# Arguing with a Glutamate: A Nanobody Against an Archaeal Roadblock Domain

Picture a single glutamate in a loop of the target, an acid with greasy neighbours close by. A binder landing there had to answer its charge and still satisfy the oily surface around it. The target was a Roadblock/LAMTOR2 domain-containing protein from an unclassified Candidatus Bathyarchaeota, and the binder was a nanobody.

Target sequence: MSISEQIADKLRALEARIPDVEAGLVVTPEGLTIASALPPDADEERIAAMCAAAHSTAERICRELGKGEAQMSLVRGEGGYILVTSAGPSAILMIMTRPEAKLGLLFLEMRRLAKEIEELVGRF

Starting nanobody: QVQLQESGGGLVQAGGSLRLSCAVSGITFSKVFMYWYRQAPGKQRELVAIILPDGDALYADSAKGRFTISRDNTKNTVYLQMDNLKPEDTAVYYCNARAKRAAYWGQGTQVTVSS

Structure prediction before any mutation:
């Protein structure tokens, strides 16, 4: 099973375990999709590019203001949350959730999943 | 120290093919993503392709269908096969690797596609 397939399985498992998580995506900093668990009508390439750009901007803000490496970004929209975190130097994890999602649980689960993704990529 | 050395560039007629190589030392090659970028005169450096440690490949739109990235983890080498070349593919091509602490770049190899 490829790295991309294993990551997609982990995204689908998170969605199944936490119903408020609606979608997941892992992208490179350049905006290319490594793996996704998005709705079938989603514009994956556009979402991947926007996710990578948002993370890059967060990293620049953290460096400019002396806050070190960006760890987690959160956007609260009327329809829920978008959370973005690094999963090593070559991958970025994004999840999309309903507005009822419990942020404390999401932060814990995202850190766990990001670490699993980083270890999986580095194993090769 | 990390070293990346590209080779295989040159002059080729439109419609032709070239294979670029990048020899890598100083990192655990089998555990890192490898990248090809290119930069035409007066333009910004742009991504061409990415290859994951297990050989899965990702391509920018400009490369899809014409270019193939591959790697040989026993030789610590990444390749870019470029087919059906066009004058707009003329650029210096760079290989790139990232580790947790830094990004590493080669010196580049010139590809020139004549009409």
């Amino acid at each position: 099973m490829s790295i991309s397939e294993q990551i997609a399985d982990k995204l689908r498992a998170l969605e199944a375990r936490i119903p408020d998580v609606e979608a997941g995506l892992v992208v490179t900093p350049e905006g290319l999709t490594i793996a996704s668990a998005l709705p079938p009508d989603a514009d994956e390439e556009r979402i991947a590019a926007m996710c990578a750009a948002a993370h890059s901007t967060a990293e620049r803000i953290c460096r400019e203001l002396g806050k070190g490496e960006a760890q987690m970004s959160l956007v609260r929209g009327e329809g829920g949350y978008i959370l973005v975190t690094s999963a090593g130097p070559s991958a970025i994890l994004m999840i999309m959730t309903r507005p009822e999602a419990k942020l404390g649980l999401l932060f814990l689960e995202m850190r766990r999943l990001a670490k699993e993704i980083e270890e999986l990529v580095g194993r090769f | 120290q990390v070293q990346l050395q590209e080779s295989g560039g040159g002059l080729v007629q439109a419609g032709g093919s070239l294979r670029l190589s990048c020899a890598v030392s100083g990192i655990t090659f089998s555990k890192v993503f490898m990248y090809w970028y290119r930069q035409a005169p007066g333009k910004q450096r742009e991504l061409v392709a990415i290859i994951l440690p297990d050989g899965d490949a990702l391509y920018a739109d400009s490369a899809k269908g014409r270019f193939t990235i591959s790697r040989d983890n026993t030789k610590n080498t990444v390749y870019l096969q470029m087919d059906n070349l066009k004058p707009e593919d003329t650029a210096v091509y760079y290989c790139n690797a990232r580790a947790k602490r830094a990004a590493y770049w080669g010196q580049g190899t010139q590809v020139t596609v004549s009409s």

Numbering ran sequentially along each chain, not by an antibody scheme. The glutamate was the target's E30. In the starting model, the binder's R98 formed a salt bridge with it, Y37 hydrogen-bonded to it, and Y35 and L47 packed against it. Around it, binder I50 and L58 met the target's L32, F33 covered I34, S90 and V121, and L52, P53 and D54 gathered at I3. At the edge, binder K64 paired with the target's E45.

Every structure and every verdict here was computed, not measured: a structure prediction model judged each interface, and its judgement stood in for binding. Each mutant was built on the incumbent, the best design so far.

## 1. F33R

Judged against the incumbent, the F33R mutant's predicted hold on the target was much looser, so F33 stayed. This CDR1 phenylalanine had packed on the target's I34, S90 and V121. The model could not place the arginine with any confidence. A likely reason is that a long, charged side chain suited the greasy I34 and V121 poorly.

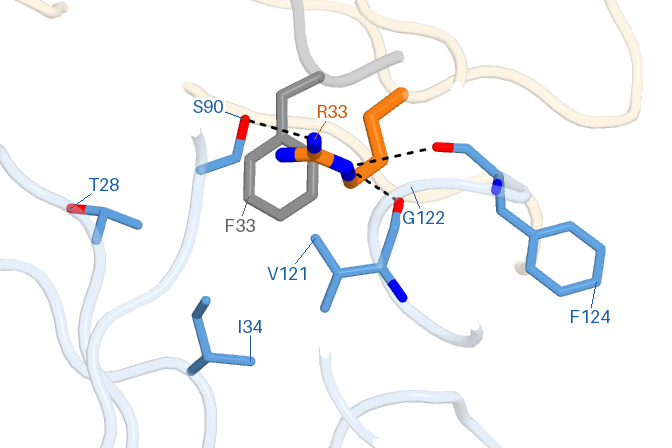
F33R in close-up, with the old side chain in gray, the new one in orange and target residues including I34, S90 and V121 in blue. The close-ups each come from a single predicted structure, whose polar contacts are dashed; the text counts only contacts that most of the models share.

## 2. A99S

What was modelled next was A99S, and it appeared to enhance binding to the target strongly. The substitution was carried forward into a new incumbent. In CDR3, A99 had only grazed the target's P89, whereas S99 packed on F124, the aromatic residue ending the target chain. Serine is slightly larger and more polar than alanine, but one small new contact hardly accounts for so large a predicted gain.

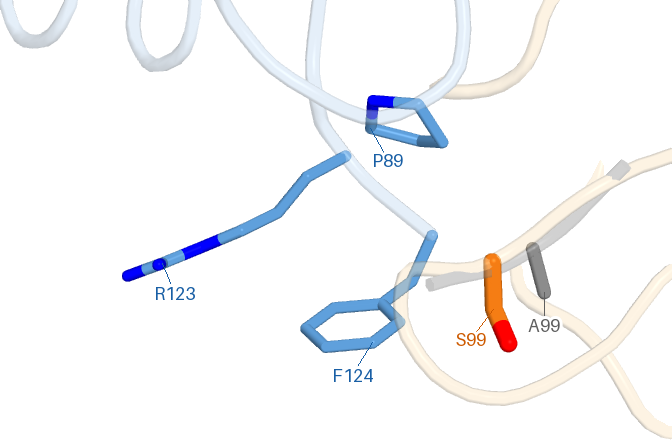
A99S in close-up, with the target's P89, R123 and F124.

## 3. D56L and L58R

Under this double mutant, D56L with L58R, interaction with the target was predicted to be strongly disfavoured, and the incumbent stayed. Both positions lie in CDR2. D56 had lightly touched the target's S2 and S4, while L58 had packed on L32 and T33. Neither replacement found a reliable position. Arginine's charge probably sat badly against L32, but the pair was tested together, so the loss cannot be divided between them.

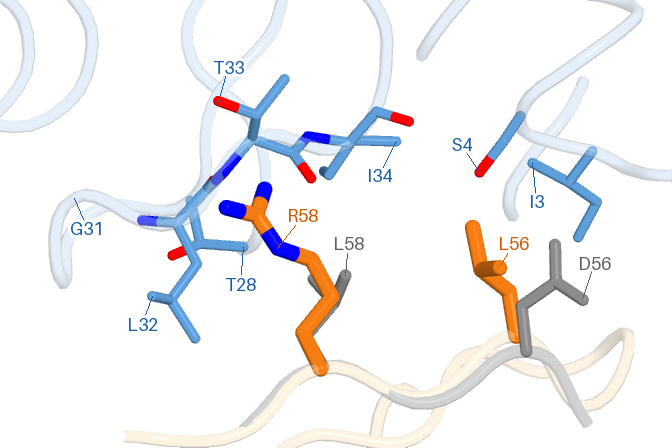
L58R and D56L laid onto the earlier design's pose, with target residues including S4, L32 and T33.

## 4. Y35F and D54L

The mutant combining Y35F and D54L looked like a far worse binder than the incumbent in the model, and neither substitution was kept. Y35, in CDR1, had packed on the target's E30 and hydrogen-bonded to S90. D54, in CDR2, had packed on I3 and bonded to its backbone. Neither new side chain was placed confidently. Both substitutions removed polar groups that could hydrogen-bond, a plausible cost, though its split was unknown here.

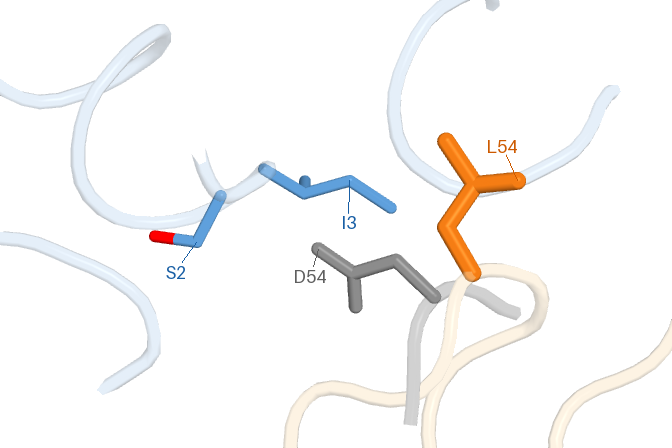
D54L in close-up, with the target's S2 and I3.

## 5. L52H

Predicted binding to the target was what we examined for L52H, and the result was a large loss relative to the incumbent, which kept its leucine. L52 in CDR2 had packed on the target's I3, one greasy side chain against another. The histidine had no dependable placement. Its more polar ring was probably a poorer partner for isoleucine.

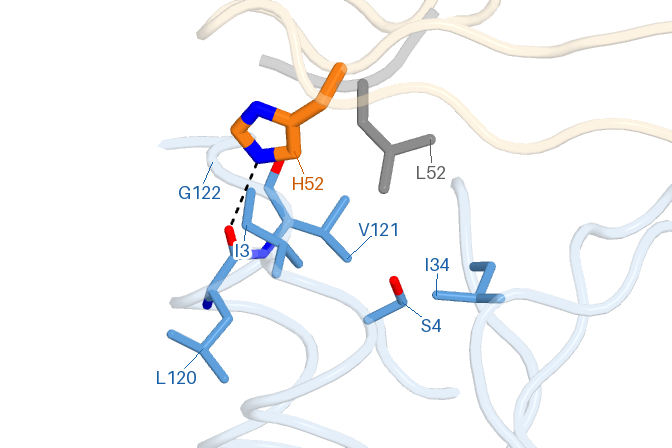
L52H in close-up, with target residues including I3, V121 and G122.

## 6. Y35F

The Y35F mutant was predicted to bind the target less avidly than the incumbent, so the tyrosine remained. Y35 had packed on the target's E30 and hydrogen-bonded to S90; F35 only brushed both. Phenylalanine lacks tyrosine's hydroxyl, which probably explains the lost bond. This loss was plain, whereas the earlier pairing with D54L had lost heavily on the same incumbent, suggesting that D54L added harm of its own.

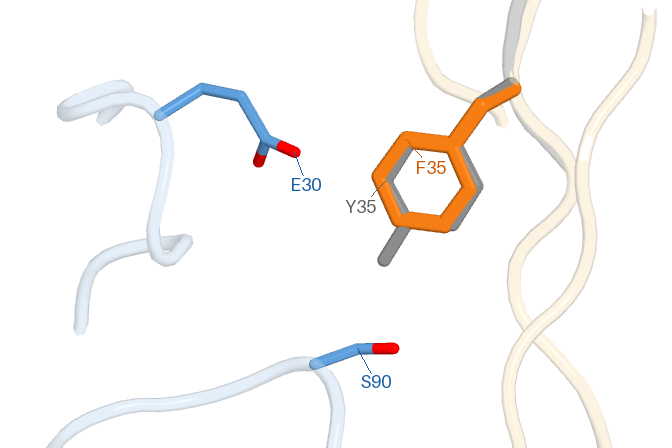
Y35F in close-up, with the target's E30 and S90.

## 7. L58M

Judged against the incumbent, the L58M mutant's predicted hold on the target was much looser, and L58 was retained. The leucine had packed on the target's L32 and T33, while the methionine could not be positioned with confidence. Both side chains are hydrophobic and similar in size, so simple chemistry does not explain the scale of this loss. The model seemed particular about shape here, but that is only a guess.

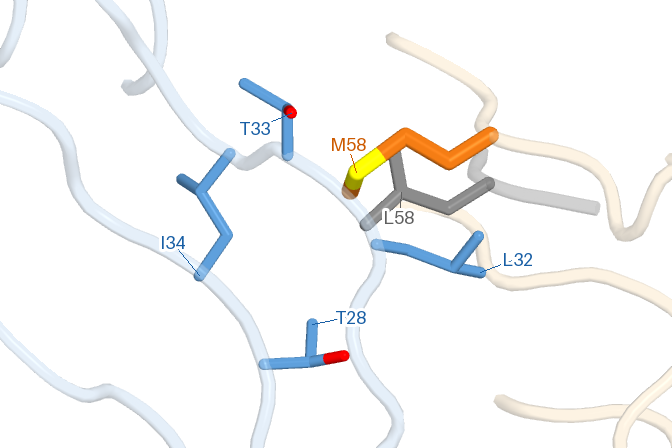
L58M in close-up, with target residues including L32 and T33.

## 8. F33I

What was modelled in this case was F33I, and it appeared to impair binding to the target, leaving the incumbent unchanged. The isoleucine kept the phenylalanine's packing on S90 and V121 of the target but gave up I34. Elsewhere, the binder's Y104 gained packing on F124. With one contact lost and another gained, the contacts alone do not settle why the verdict fell.

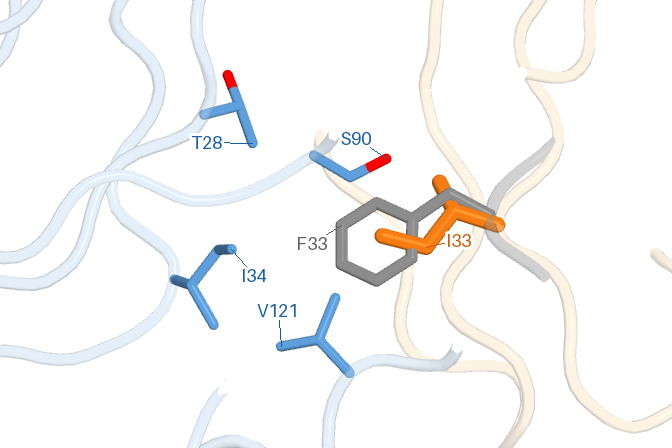
F33I in close-up, with target residues including I34, S90 and V121.

## 9. Y59L

Under Y59L, interaction with the target was predicted to be disfavoured, and the incumbent's tyrosine stayed. Y59, in CDR2, had made only slight contact with the target's L32, and L59 did much the same. Nothing in those contacts explains the loss. The substitution exchanged a polar aromatic for a smaller aliphatic side chain, but how that mattered remained open.

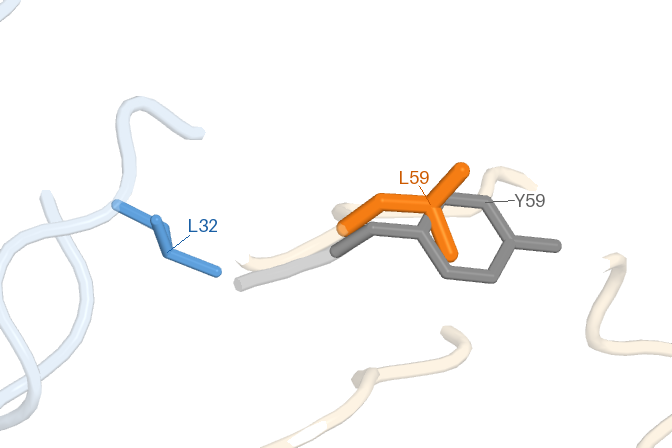
Y59L in close-up, with the target's L32.

## 10. R98K

The R98K mutant looked like a worse binder than the incumbent in the model, so arginine held its place. In CDR3, R98 had formed a salt bridge with the target's E30, and K98 formed one too. The positive charge survived and so did its partner. The listed contacts therefore give no reason for the predicted loss.

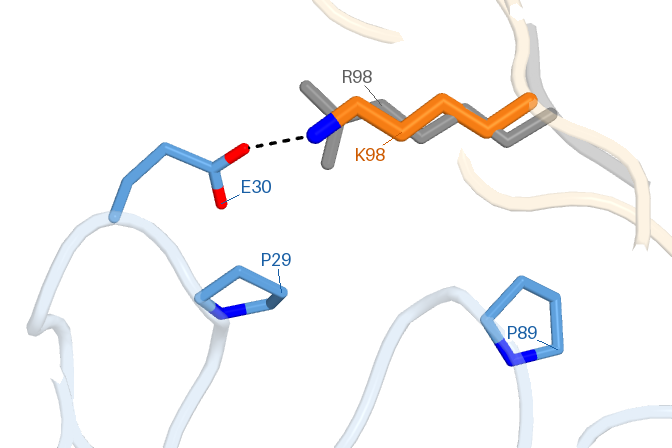
R98K in close-up, with the target's P29, E30 and P89.

## 11. P53I and R98Q

Predicted binding to the target was what we examined for P53I together with R98Q, and the result was a large loss relative to the incumbent. Neither was adopted. P53 in CDR2 had packed on the target's I3, while R98 had paired with E30. Neither newcomer was confidently placed. Glutamine is neutral and cannot replace that salt bridge, which may have contributed, but the double mutant does not isolate either effect.

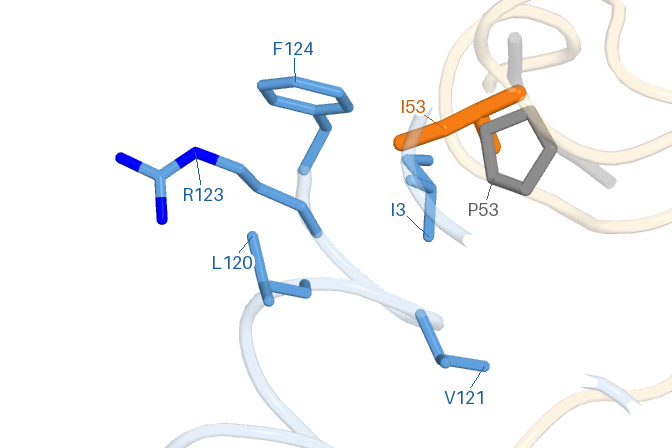
P53I in close-up, with target residues including I3, V121 and F124.

## 12. V32A

The V32A mutant was predicted to bind the target far less avidly than the incumbent, which kept its valine. V32, in CDR1, had made only light contact with the target's F124, and the alanine had no trustworthy position. Alanine offers less greasy surface to an aromatic neighbour, yet so slight a starting contact does not explain a loss this large.

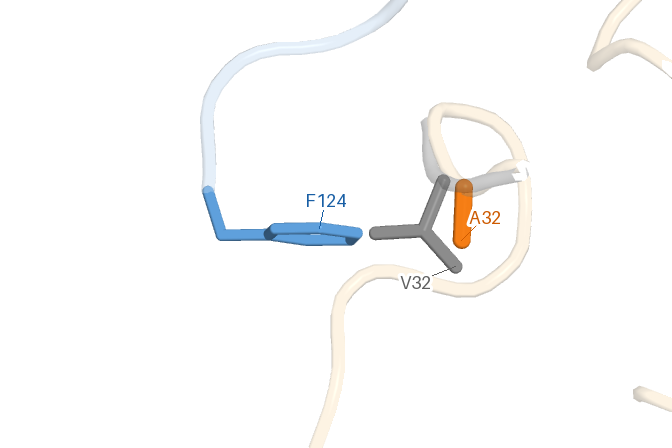
V32A in close-up, with the target's F124.

## 13. V32T and I50E

Judged against the incumbent, the mutant carrying V32T and I50E had a much looser predicted hold on the target, and neither change was kept. V32 had lightly touched the target's F124, while I50, in CDR2, had packed on T28 and L32. Both replacements lacked a confident placement. A glutamate's charge probably suited L32 poorly, but V32T changed at the same time, so the blame stays shared.

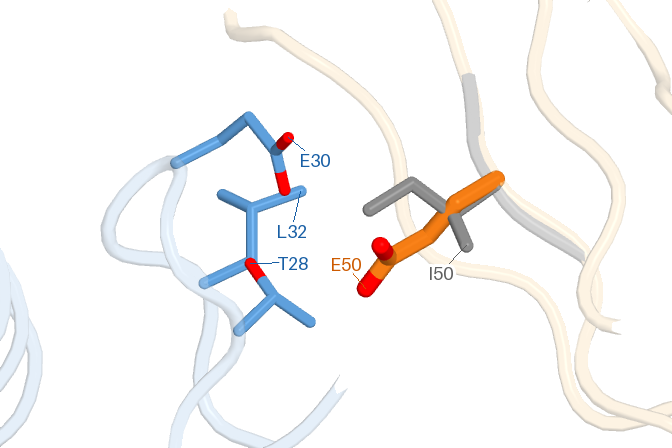
I50E laid onto the earlier design's pose, with the target's T28, E30 and L32.

## 14. D56N

What was modelled here was D56N, and it appeared to leave binding to the target essentially unaffected. The incumbent kept its aspartate. D56 had lightly touched the target's S2 and S4, whereas N56 hydrogen-bonded to S4. The substitution removed a negative charge but kept a polar side chain, so charge seemed dispensable here. The additional bond brought no visible gain.

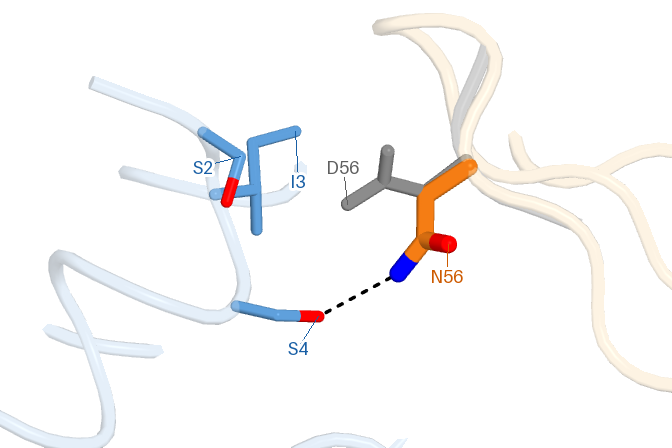
D56N in close-up, with the target's S2, I3 and S4.

## 15. F33V

Under F33V, interaction with the target was predicted to be favoured, and the substitution was carried forward, joining A99S in a new incumbent. V33 packed on the target's S90 and V121 but not on I34. Binder Y104 gained packing on F124, and K31 gained a backbone-to-backbone hydrogen bond with R123. Isoleucine had shown the same packing without that bond, so the K31 link may be what set valine apart.

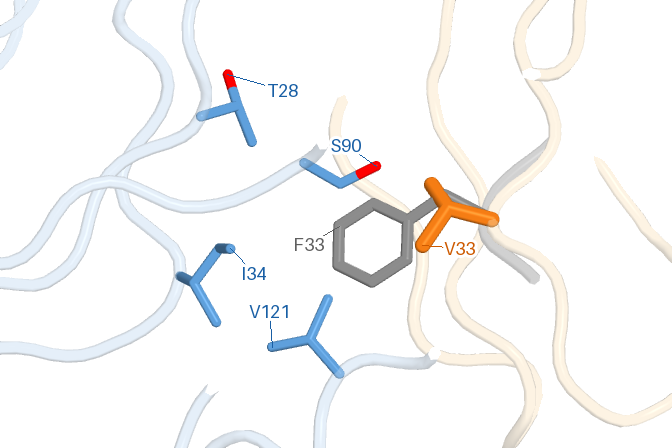
F33V in close-up, with target residues including I34, S90 and V121.

## 16. D56S and R98K

The mutant pairing D56S with R98K looked like a better binder than the incumbent in the model, and both substitutions were carried forward. D56 had lightly touched the target's S2, I3 and S4; S56 touched only S2. K98 preserved the salt bridge with E30. R98K alone had lost on an earlier background, before F33V. The contacts do not show whether D56S, the new background or their combination made the difference.

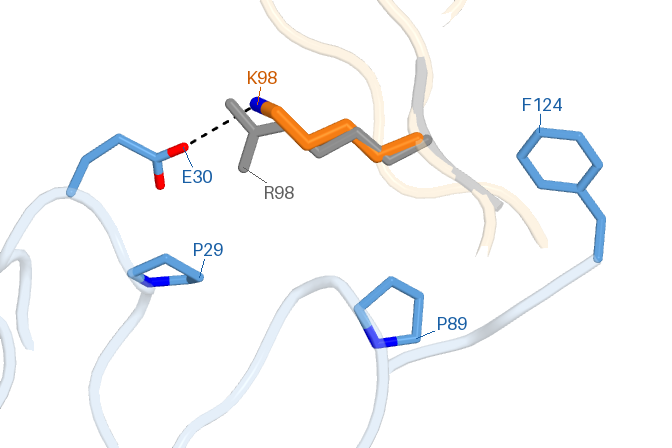
R98K in close-up, with the target's P29, E30, P89 and F124.

## 17. K100W

Predicted binding to the target was what we examined for K100W, and the result was a large loss relative to the incumbent, which kept its lysine. K100, in CDR3, had barely met the target's E69 and P89. W100 packed on G88, P89 and E118 and hydrogen-bonded to E118. More contact came with a worse verdict. Losing a positive charge near two acids may have mattered.

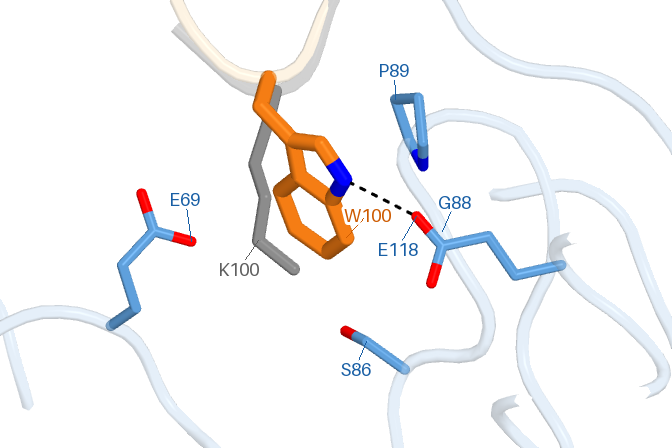
K100W in close-up, with target residues including E69, P89 and E118.

## 18. K98I

The K98I mutant was predicted to bind the target less avidly than the incumbent, so the lysine stayed. K98 had formed a salt bridge with the target's E30, while I98 only skimmed P89 and F124. An uncharged side chain cannot answer the glutamate, which is the likely reason for the loss.

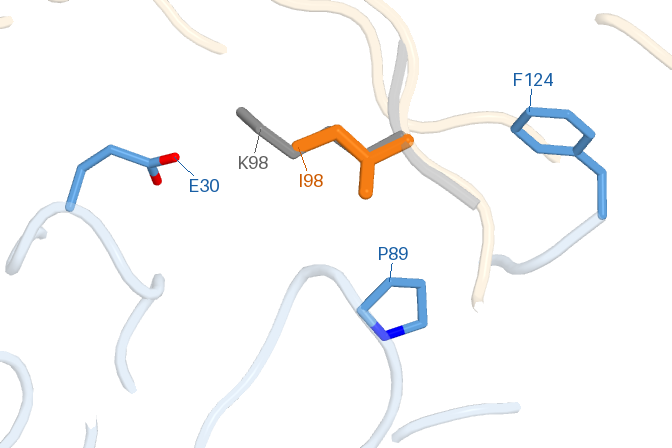
K98I in close-up, with the target's E30, P89 and F124.

## 19. K31R and K100R

Judged against the incumbent, the mutant carrying K31R and K100R had a predicted hold on the target neither firmer nor looser, and the lysines stayed. At position 31, the backbone hydrogen bond with the target's R123 persisted, as one might expect when only the side chain changed. R100 formed a salt bridge with E118 but brought like charge near R123. Those effects may have offset each other.

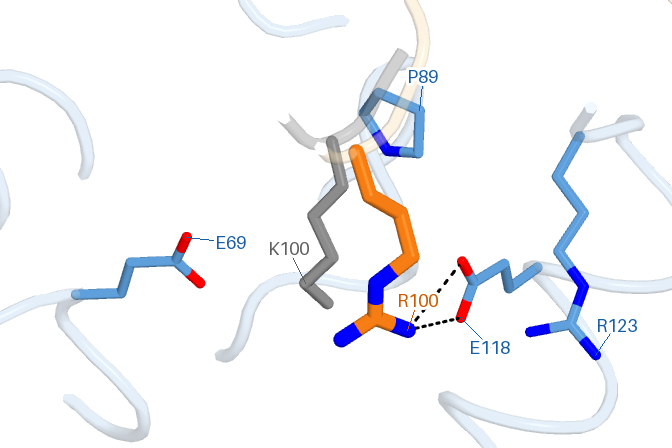
K100R in close-up, with the target's E69, P89, E118 and R123.

## Where the design ended

The overall best was the incumbent from mutant 16, carrying F33V, D56S, R98K and A99S. It was predicted to bind far better than the starting nanobody, with a confidently modelled interface.

Final nanobody: QVQLQESGGGLVQAGGSLRLSCAVSGITFSKVVMYWYRQAPGKQRELVAIILPDGSALYADSAKGRFTISRDNTKNTVYLQMDNLKPEDTAVYYCNAKSKRAAYWGQGTQVTVSS

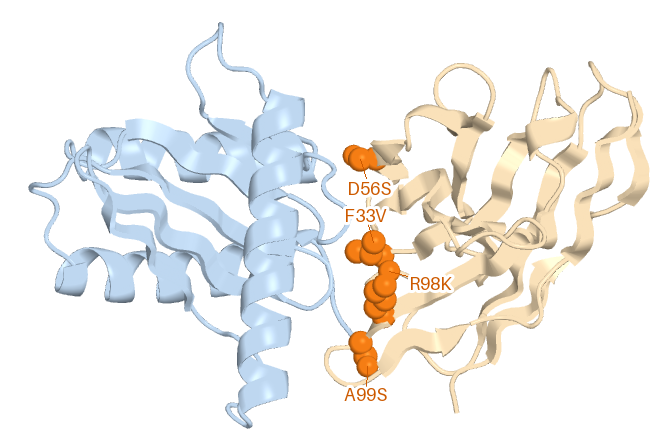
The whole final complex, with the target in pale blue, the binder in pale orange and the side chains that differ from the start as orange spheres.

## What this target wants from a binder

The predictions favored a positive charge at binder position 98 to meet the target's E30. Isoleucine lost there; lysine or arginine could serve, depending on the background. Tyrosine at 35 was favored for its hydrogen bond to S90.

Around that charge, they favored fitted hydrophobic side chains: leucine at 52 for I3, and leucine at 58 for L32 and T33, where even methionine lost heavily. Isoleucine at 50 also faced L32, though its only test was a double mutant. At 33, valine beat phenylalanine, while isoleucine and arginine fell short. Valine at 32 was worth keeping beside F124, and serine at 99 was strongly favored there.

Position 56 was more forgiving: asparagine matched aspartate, and serine arrived within a winning pair. D54 probably deserves keeping for its bond to I3's backbone, though it was never tested alone. At 100, the predictions favored lysine over tryptophan, and arginine was tolerated alongside K31R.

Above all, they advised against placing charge on the greasy patches, removing it opposite E30, or assuming that more contact means better binding.